Student: The target is glutaredoxin: MSYEELFPKLDAFVESNKVVLFMKGDPEAPKCGFSKKVVEALKNEGVESFAHMNILANDTLREGVKKYSDWPTYPQLYVDGEFVGGCDIVLQMAEDGELHELLLEKGVITA

The starting nanobody, numbered sequentially along its chain, is: QLQLVESGGGLVQPGGSLRLSCEASGFSIRFSLMGWYRQAPGKQRELVAYIIAGGGTKYADSVKGRFTISRDNAKNTVYLQMNSLRPEDTAIYYCAKNVRGGGPGPASYWGKGTPVTVSS

Predicted structure:
Amino acid sequence: MSYEELFPKLDAFVESNKVVLFMKGDPEAPKCGFSKKVVEALKNEGVESFAHMNILANDTLREGVKKYSDWPTYPQLYVDGEFVGGCDIVLQMAEDGELHELLLEKGVITA
Amino acid sequence: QLQLVESGGGLVQPGGSLRLSCEASGFSIRFSLMGWYRQAPGKQRELVAYIIAGGGTKYADSVKGRFTISRDNAKNTVYLQMNSLRPEDTAIYYCAKNVRGGGPGPASYWGKGTPVTVSS
């Protein structure tokens, strides 16, 4: 699958799911500590279920999502079709309450 | 109902500066991925810079150290400060929401663009 074929599929995926995590491994079995920390941050905010892709399962996916976001590392969090950040950014947002505010504003969680 | 309105473009001499503004309406830029693209005559639209919800920024190699993307959440406005301008910076500059990288095309919304000409 070429990147030209991949990008429209990624568009559809991030647009059809409120929360998307591109990660190493799966939420129940993360394969790296950075991916694990973002999964935990989402669960701590009350996001118990979200869509994901394990980028270790497919080299085209692994390299293609980096080009799609123009971001070189994993995990990568999308909310409401928009790239939010990787591990360090998401954890900083969780620490200062901005992740909670984002999830409320986008209707992912409720008060 | 979403709108992006660019302003601040114009004619400037090499070495000069311009500040582009992008006023957004219909959504809050605070938690949006916002960016600037440009398209020179006969060229593909290329990403110049973006700023993500957490405040991280990224720049094309050709503009690093000369351009700065920023935002003012109270004014719902994104800026591109362009310093040390060169003739190769001549292009129409577009504000975009939901920048996805990977070349021209997929952002969710685009402004109409503001032309920048760098010429002596």

Tutor: Every structure and binding outcome here comes from computation, not from experiment.

Student: The first trial is G54V. Binder Gly54, in CDR2, grazes target Val84, Ile89 and Met93. Is the mutation deleterious to binding?

Tutor: Yes, it is predicted to be. Valine rests against target Ile89 and Met93, but the loop may need glycine's small size or flexibility more. The starting design remains the parent sequence.

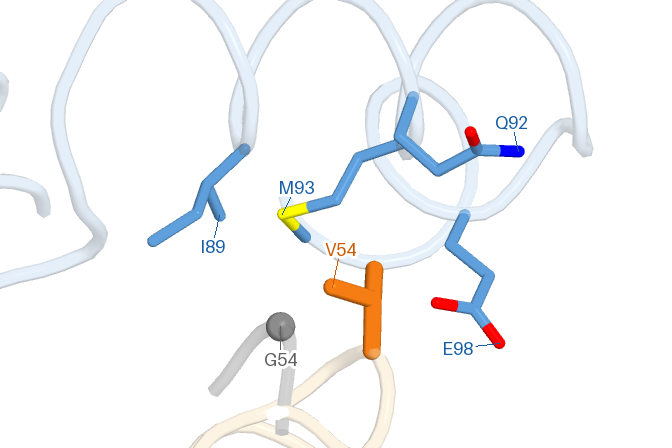
G54V near target Ile89 and Met93, with the old side chain gray, the new one orange and target residues blue. In every panel, a dashed line is a polar contact in that particular model; the text goes by what most predictions agree on, which may be fewer bonds.

Student: Binder Ile52 sits against target Trp71, Phe83 and Ile89. What is expected of I52L?

Tutor: Likely improved binding, so it is carried forward. Leucine keeps target Trp71 and Phe83 while giving up Ile89. Branching farther from the backbone may fit those rings better.

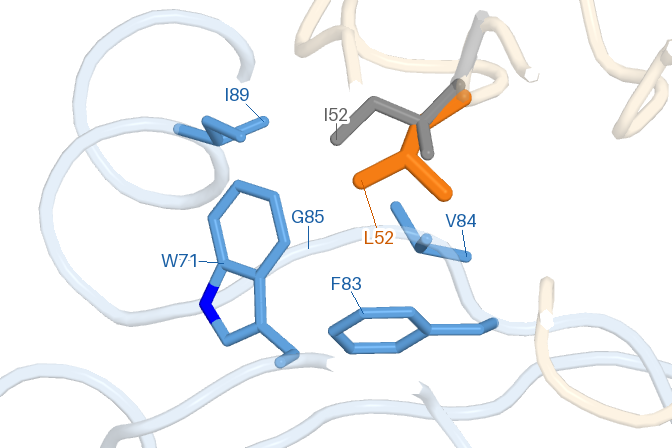
I52L beside target Trp71, Phe83 and Ile89.

Student: Binder Phe31 lies on target Met93, Glu101, Leu102 and Glu105, Leu33's backbone hydrogen-bonds to target Glu82, and Gly54 skims the surface. Is binding preserved in F31L/L33I/G54E?

Tutor: No, predicted binding falls sharply, and no reliable bound arrangement emerges. Losing the ring or putting a charge near nonpolar residues could hurt, but the effects can't be separated.

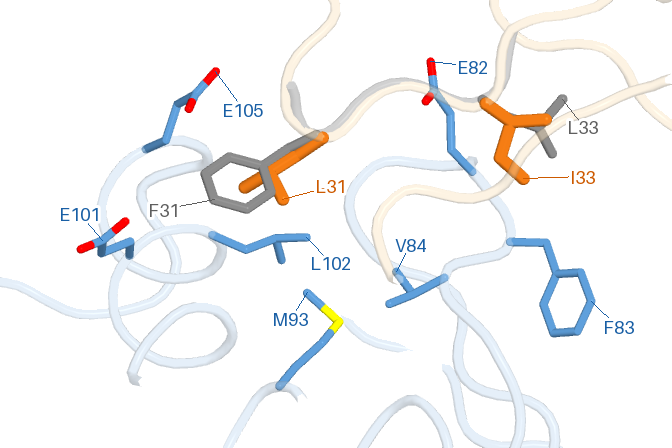
F31L and L33I laid onto the earlier pose, near target Glu82, Met93 and Leu102.

Student: Binder Tyr50 hydrogen-bonds to the backbone of target Ser69 and Asp70, while Gly54 makes only slight contact. Does Y50H/G54L improve, impair or maintain binding?

Tutor: It likely impairs it greatly. His50 only brushes target Asp70, though Leu54 meets target Ile89 and Met93. The lost hydrogen bonds and lost glycine may both contribute.

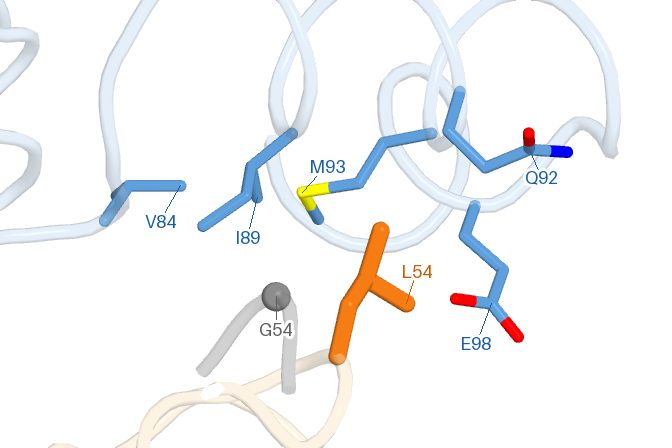
G54L near target Ile89 and Met93.

Student: Binder Asn98, in CDR3, has no consistent contact in the parent sequence. Would N98V make the complex more or less stable?

Tutor: About equally stable in the prediction, so it isn't kept. Binder Val99 and Gly102 gain backbone hydrogen bonds to target Phe83 and Tyr68, while Leu33 loses its bond to target Glu82. These shifts may offset each other.

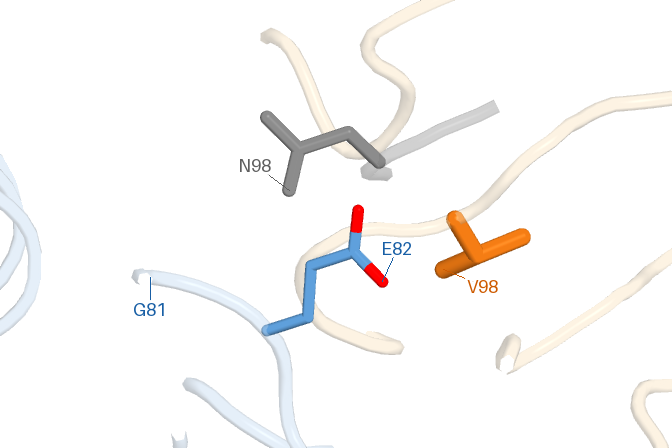
N98V beside target Gly81 and Glu82.

Student: Binder Gly101 lightly touches target Tyr68, Ser69 and Asp70. Does G101I damage binding?

Tutor: It does; predicted binding suffers badly, and the binder can't be placed with confidence. A bulky, branched side chain may not fit this turn.

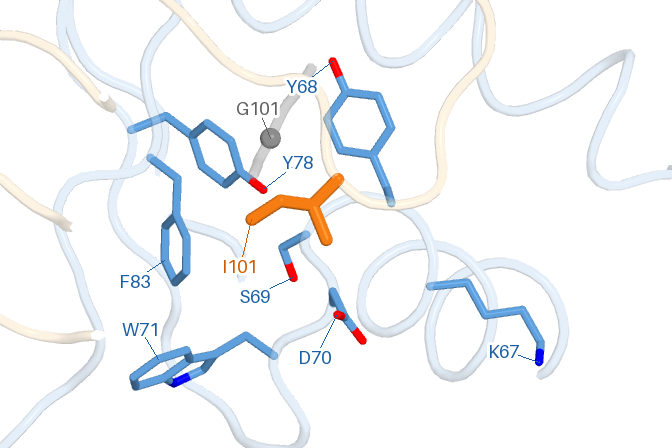
G101I laid onto the earlier pose, near target Tyr68, Ser69 and Asp70.

Student: Binder Ala53 just reaches target Phe83 and Val84. Is A53L deleterious?

Tutor: Yes, strongly so in the model. Leucine reaches target Leu102, but binder Phe31 leaves target Met93 and Tyr50 loses its bond to target Ser69. The added bulk may push its neighbors out of position.

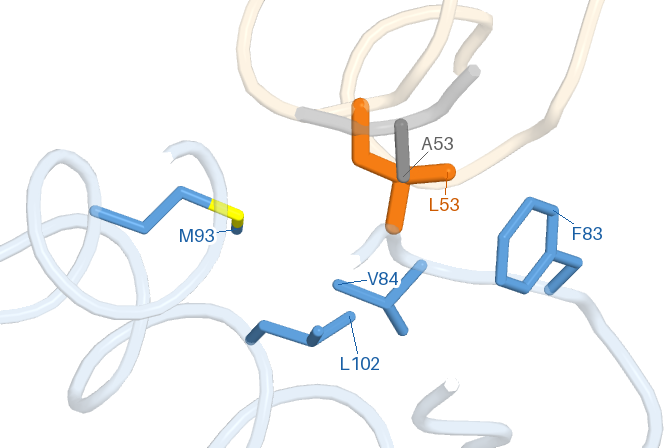
A53L among target Phe83, Val84, Met93 and Leu102.

Student: What is the expected outcome of G54P, replacing the binder glycine that skims target Val84, Ile89 and Met93?

Tutor: Likely impaired relative to the parent sequence. Proline contacts target Ile89 and Gln92, but binder Tyr50's bond to target Ser69 goes. As with valine, extra contact seems not to repay the loss of glycine.

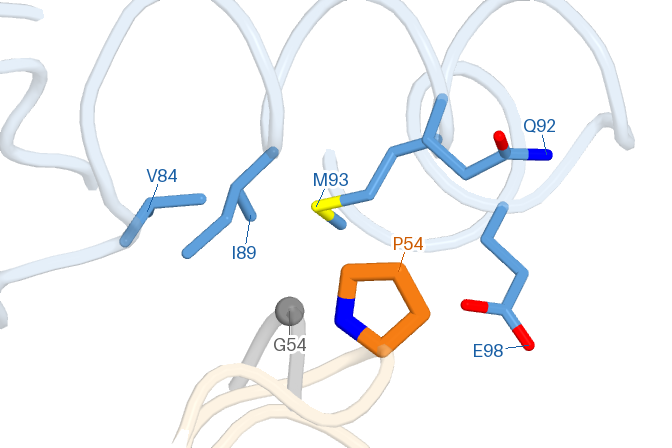
G54P near target Ile89 and Gln92.

Student: Binder Gly56 grazes target Ile89. Is binding preserved with G56Y?

Tutor: Preserved and improved, by prediction, so Tyr56 joins the parent sequence. Its ring lies against target Trp71 and Ile89. Covering that hydrophobic patch probably outweighs losses elsewhere, including binder Phe31's contact with target Met93.

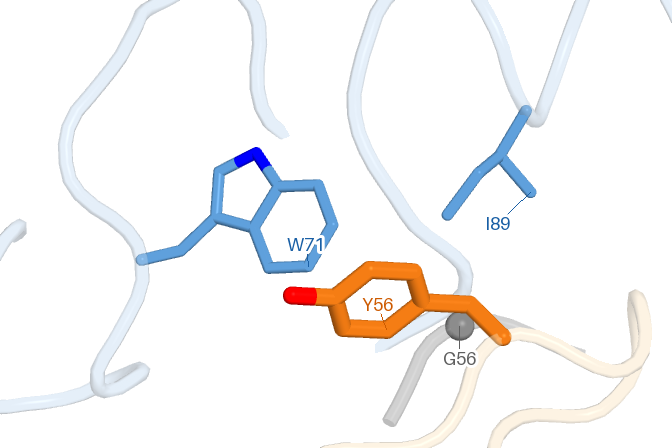
G56Y beside target Trp71 and Ile89.

Student: With binder Tyr56 on target Trp71 and Ile89, does Y56W improve, impair or maintain binding?

Tutor: It likely impairs it. Tryptophan keeps target Ile89 but loses Trp71, perhaps because the larger ring can't settle against both.

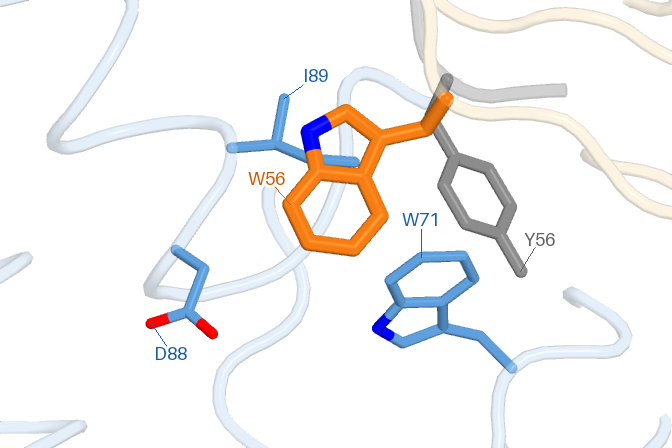
Y56W near target Trp71, Asp88 and Ile89.

Student: If Y56T replaced that same tyrosine, would the complex be more or less stable?

Tutor: Less stable, as modelled. Threonine also touches target Ile89 and misses Trp71, which suggests that spanning both is what matters. Tyr56 stays.

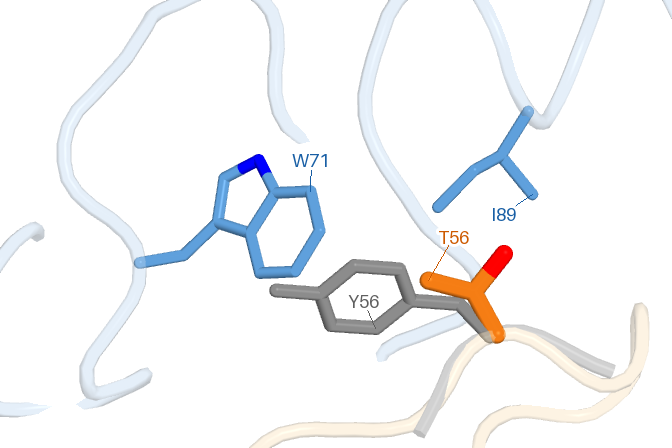
Y56T beside target Trp71 and Ile89.

Student: Binder Asn98 now rests on target Glu82, and Gly101 skims target Lys67 through Asp70. Does N98M/G101P damage binding?

Tutor: It doesn't; predicted binding improves greatly, and both are kept. Met98 hardly contacts target Glu82, while Pro101 sits on target Phe83. Binder Val99 and Gly102 gain backbone hydrogen bonds to target Phe83 and Ser69, although Leu33 and Tyr50 lose hydrogen bonds. Proline, unlike isoleucine, may set the loop in a shape that pairs with the target's backbone, but neither mutation is tried alone.

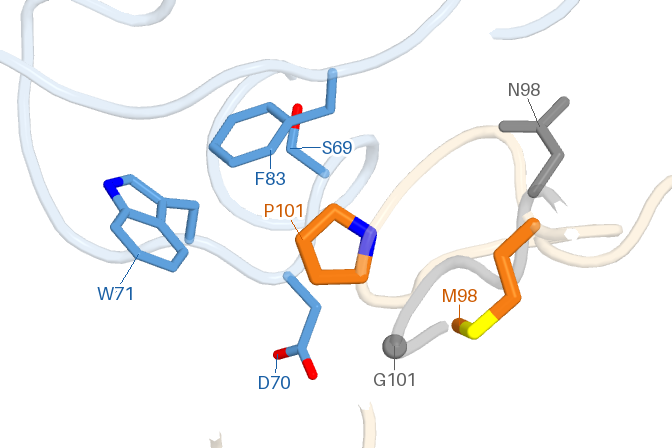
N98M/G101P near target Ser69 and Phe83, with the old binder laid onto the new pose.

Student: Binder Ser32 brushes target Glu82, and Tyr50 now only grazes target Trp71. Is S32R/Y50F deleterious?

Tutor: Yes, according to the prediction. Arg32 forms a salt bridge with target Glu105 but comes close to target Lys106, and Phe50 has no lasting contact. Repulsion between the positive charges is one possible cause.

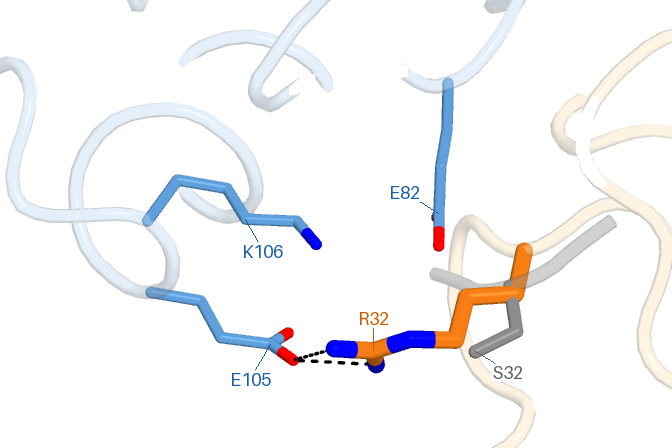
S32R among target Glu82, Glu105 and Lys106.

Student: Binder Ile29 has no steady partner, Ser32 brushes target Glu82, and Val99 rests on that glutamate while pairing backbones with target Phe83. What is expected of I29V/S32N/V99R?

Tutor: Likely improved binding, and this becomes the parent sequence. Asn32 lies against target Glu82 and hydrogen-bonds to Lys106; a neutral amide plausibly suits a spot between opposite charges. Arg99 keeps the backbone pairing, Val29 stays out of contact, and binder Arg30 switches its salt bridge from target Glu101 to Glu98. The credit belongs to the set.

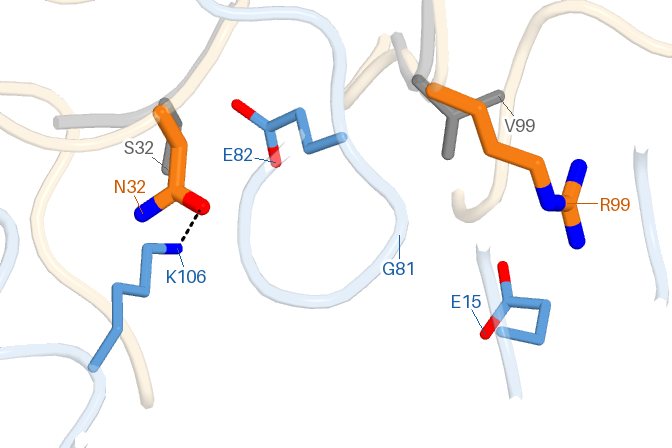
S32N and V99R near target Glu15, Glu82 and Lys106.

Student: Binder Tyr50 grazes target Trp71, while Arg99 and Gly102 pair backbones with target Phe83 and Ser69. Is binding preserved in Y50F/R99K/G102R?

Tutor: Yes, predicted binding is essentially preserved, and the parent sequence stands. Lys99 adds a salt bridge to target Glu15. Arg102 trades the bond to target Ser69 for one to Lys67 and touches Phe7 and Asp70, while binder Pro104 leaves target Phe7. Gains and losses may cancel.

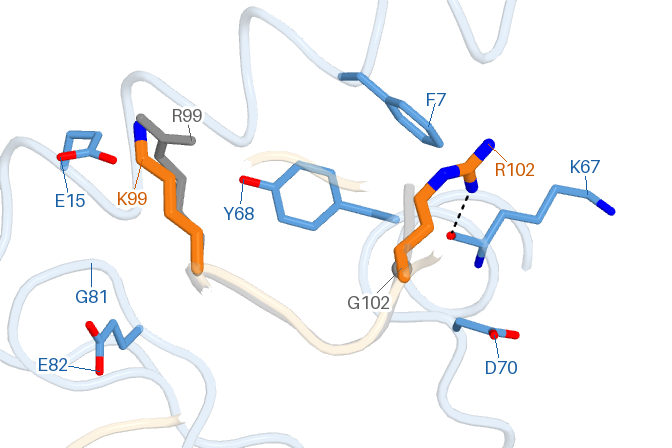
R99K and G102R near target Phe7, Glu15, Lys67 and Asp70.

Student: Binder Phe31 covers target Glu101, Leu102 and Glu105. Binder Arg100 forms a salt bridge with target Asp11, hydrogen-bonds to Tyr68 and lies along Ser69 and Tyr78. Binder Gly103 skims target Lys67 and Tyr68. How would you estimate F31S/R100M/G103V?

Tutor: It likely impairs binding severely. Ser31 offers only a hydrogen bond to target Glu105, Met100 only leans on target Tyr68, and Val103 adds little. Binder Gly102 also loses its backbone bond. Removing both the ring and arginine's polar network is the probable cost.

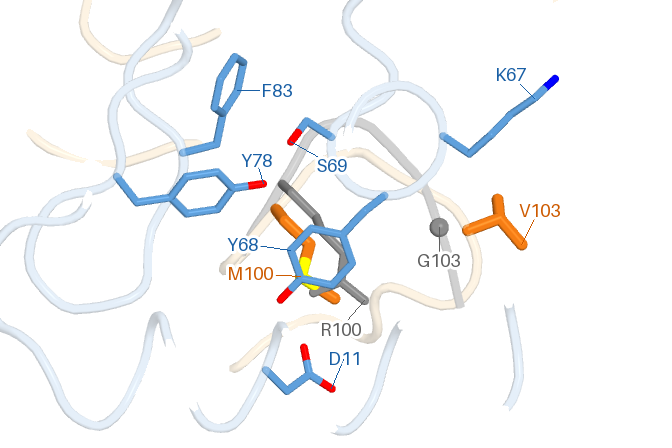
R100M and G103V near target Asp11, Lys67 and Tyr68.

Student: Binder Tyr50, Gly54 and Met98 lightly touch target Trp71, Met93 and Glu82, respectively. Would Y50W/G54L/M98H make the complex more or less stable?

Tutor: Much less stable, as computed. Leu54 presses on target Asp88, Ile89 and Gln92, Trp50 gains nothing, and His98 has no steady partner. Binder Asn32 and Pro104 lose packing. This fits a preference for Gly54 without isolating it.

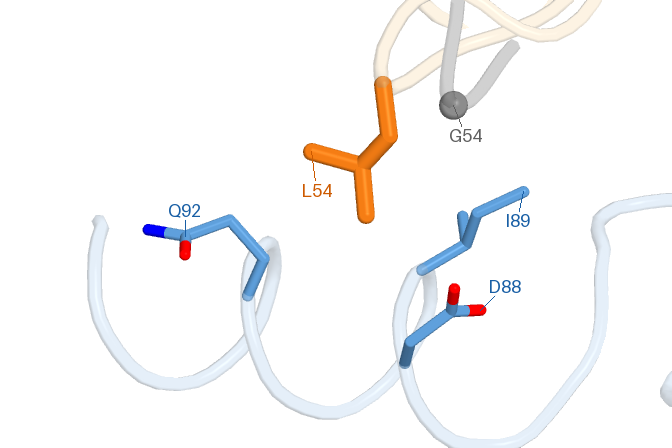
G54L near target Asp88, Ile89 and Gln92, with the old binder laid onto the new pose.

Student: Binder Leu52 rests on target Phe83, Arg100 engages target Asp11 and Tyr68, and Gly102 bonds to target Ser69. Does L52M/R100Y/G102E damage binding?

Tutor: It does; predicted binding suffers greatly, leaving no trustworthy pose to inspect. Removing a positive charge and adding a negative one near target Asp11 and Asp70 may be responsible.

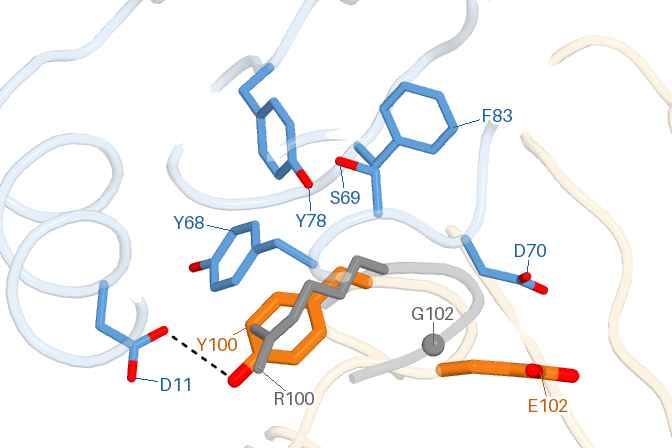
R100Y and G102E near target Asp11, Tyr68, Ser69 and Asp70.

Student: Which design comes out best overall?

Tutor: The one carrying I29V/S32N/I52L/G56Y/N98M/V99R/G101P. Its modelled interface is confident, and it is predicted to bind far better than the start: QLQLVESGGGLVQPGGSLRLSCEASGFSVRFNLMGWYRQAPGKQRELVAYILAGGYTKYADSVKGRFTISRDNAKNTVYLQMNSLRPEDTAIYYCAKMRRPGGPGPASYWGKGTPVTVSS

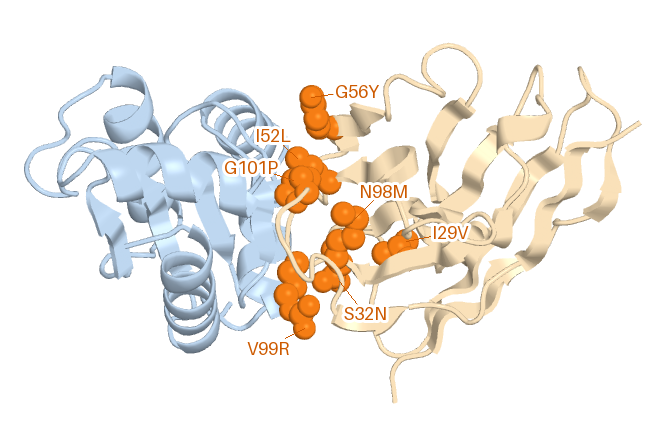
The final complex, with the target pale blue, the binder pale orange and side chains that differ from the start as orange spheres.

Student: What does this target want from a binder?

Tutor: The predictions favor well-fitted hydrophobic side chains: binder Leu52 on target Phe83, Tyr56 across target Trp71 and Ile89, and Phe31 on the helix around target Leu102. They favor a CDR3 that pairs backbones with target Phe83 and Ser69, with Pro101 between those bonds.

Positive binder residues meet the target's acids, Arg100 at Asp11, Lys97 at Glu82 and Arg30 at Glu98, while neutral Asn32 sits beside target Lys106. Of these choices, only Leu52 and Tyr56 are supported by single mutations; the rest come from combined changes or modelled contacts.

The predictions disfavor replacing binder Gly54, putting leucine at 53 or isoleucine at 101, and combinations that remove Phe31 or Arg100. A bigger side chain that touches more of the target is often no gain.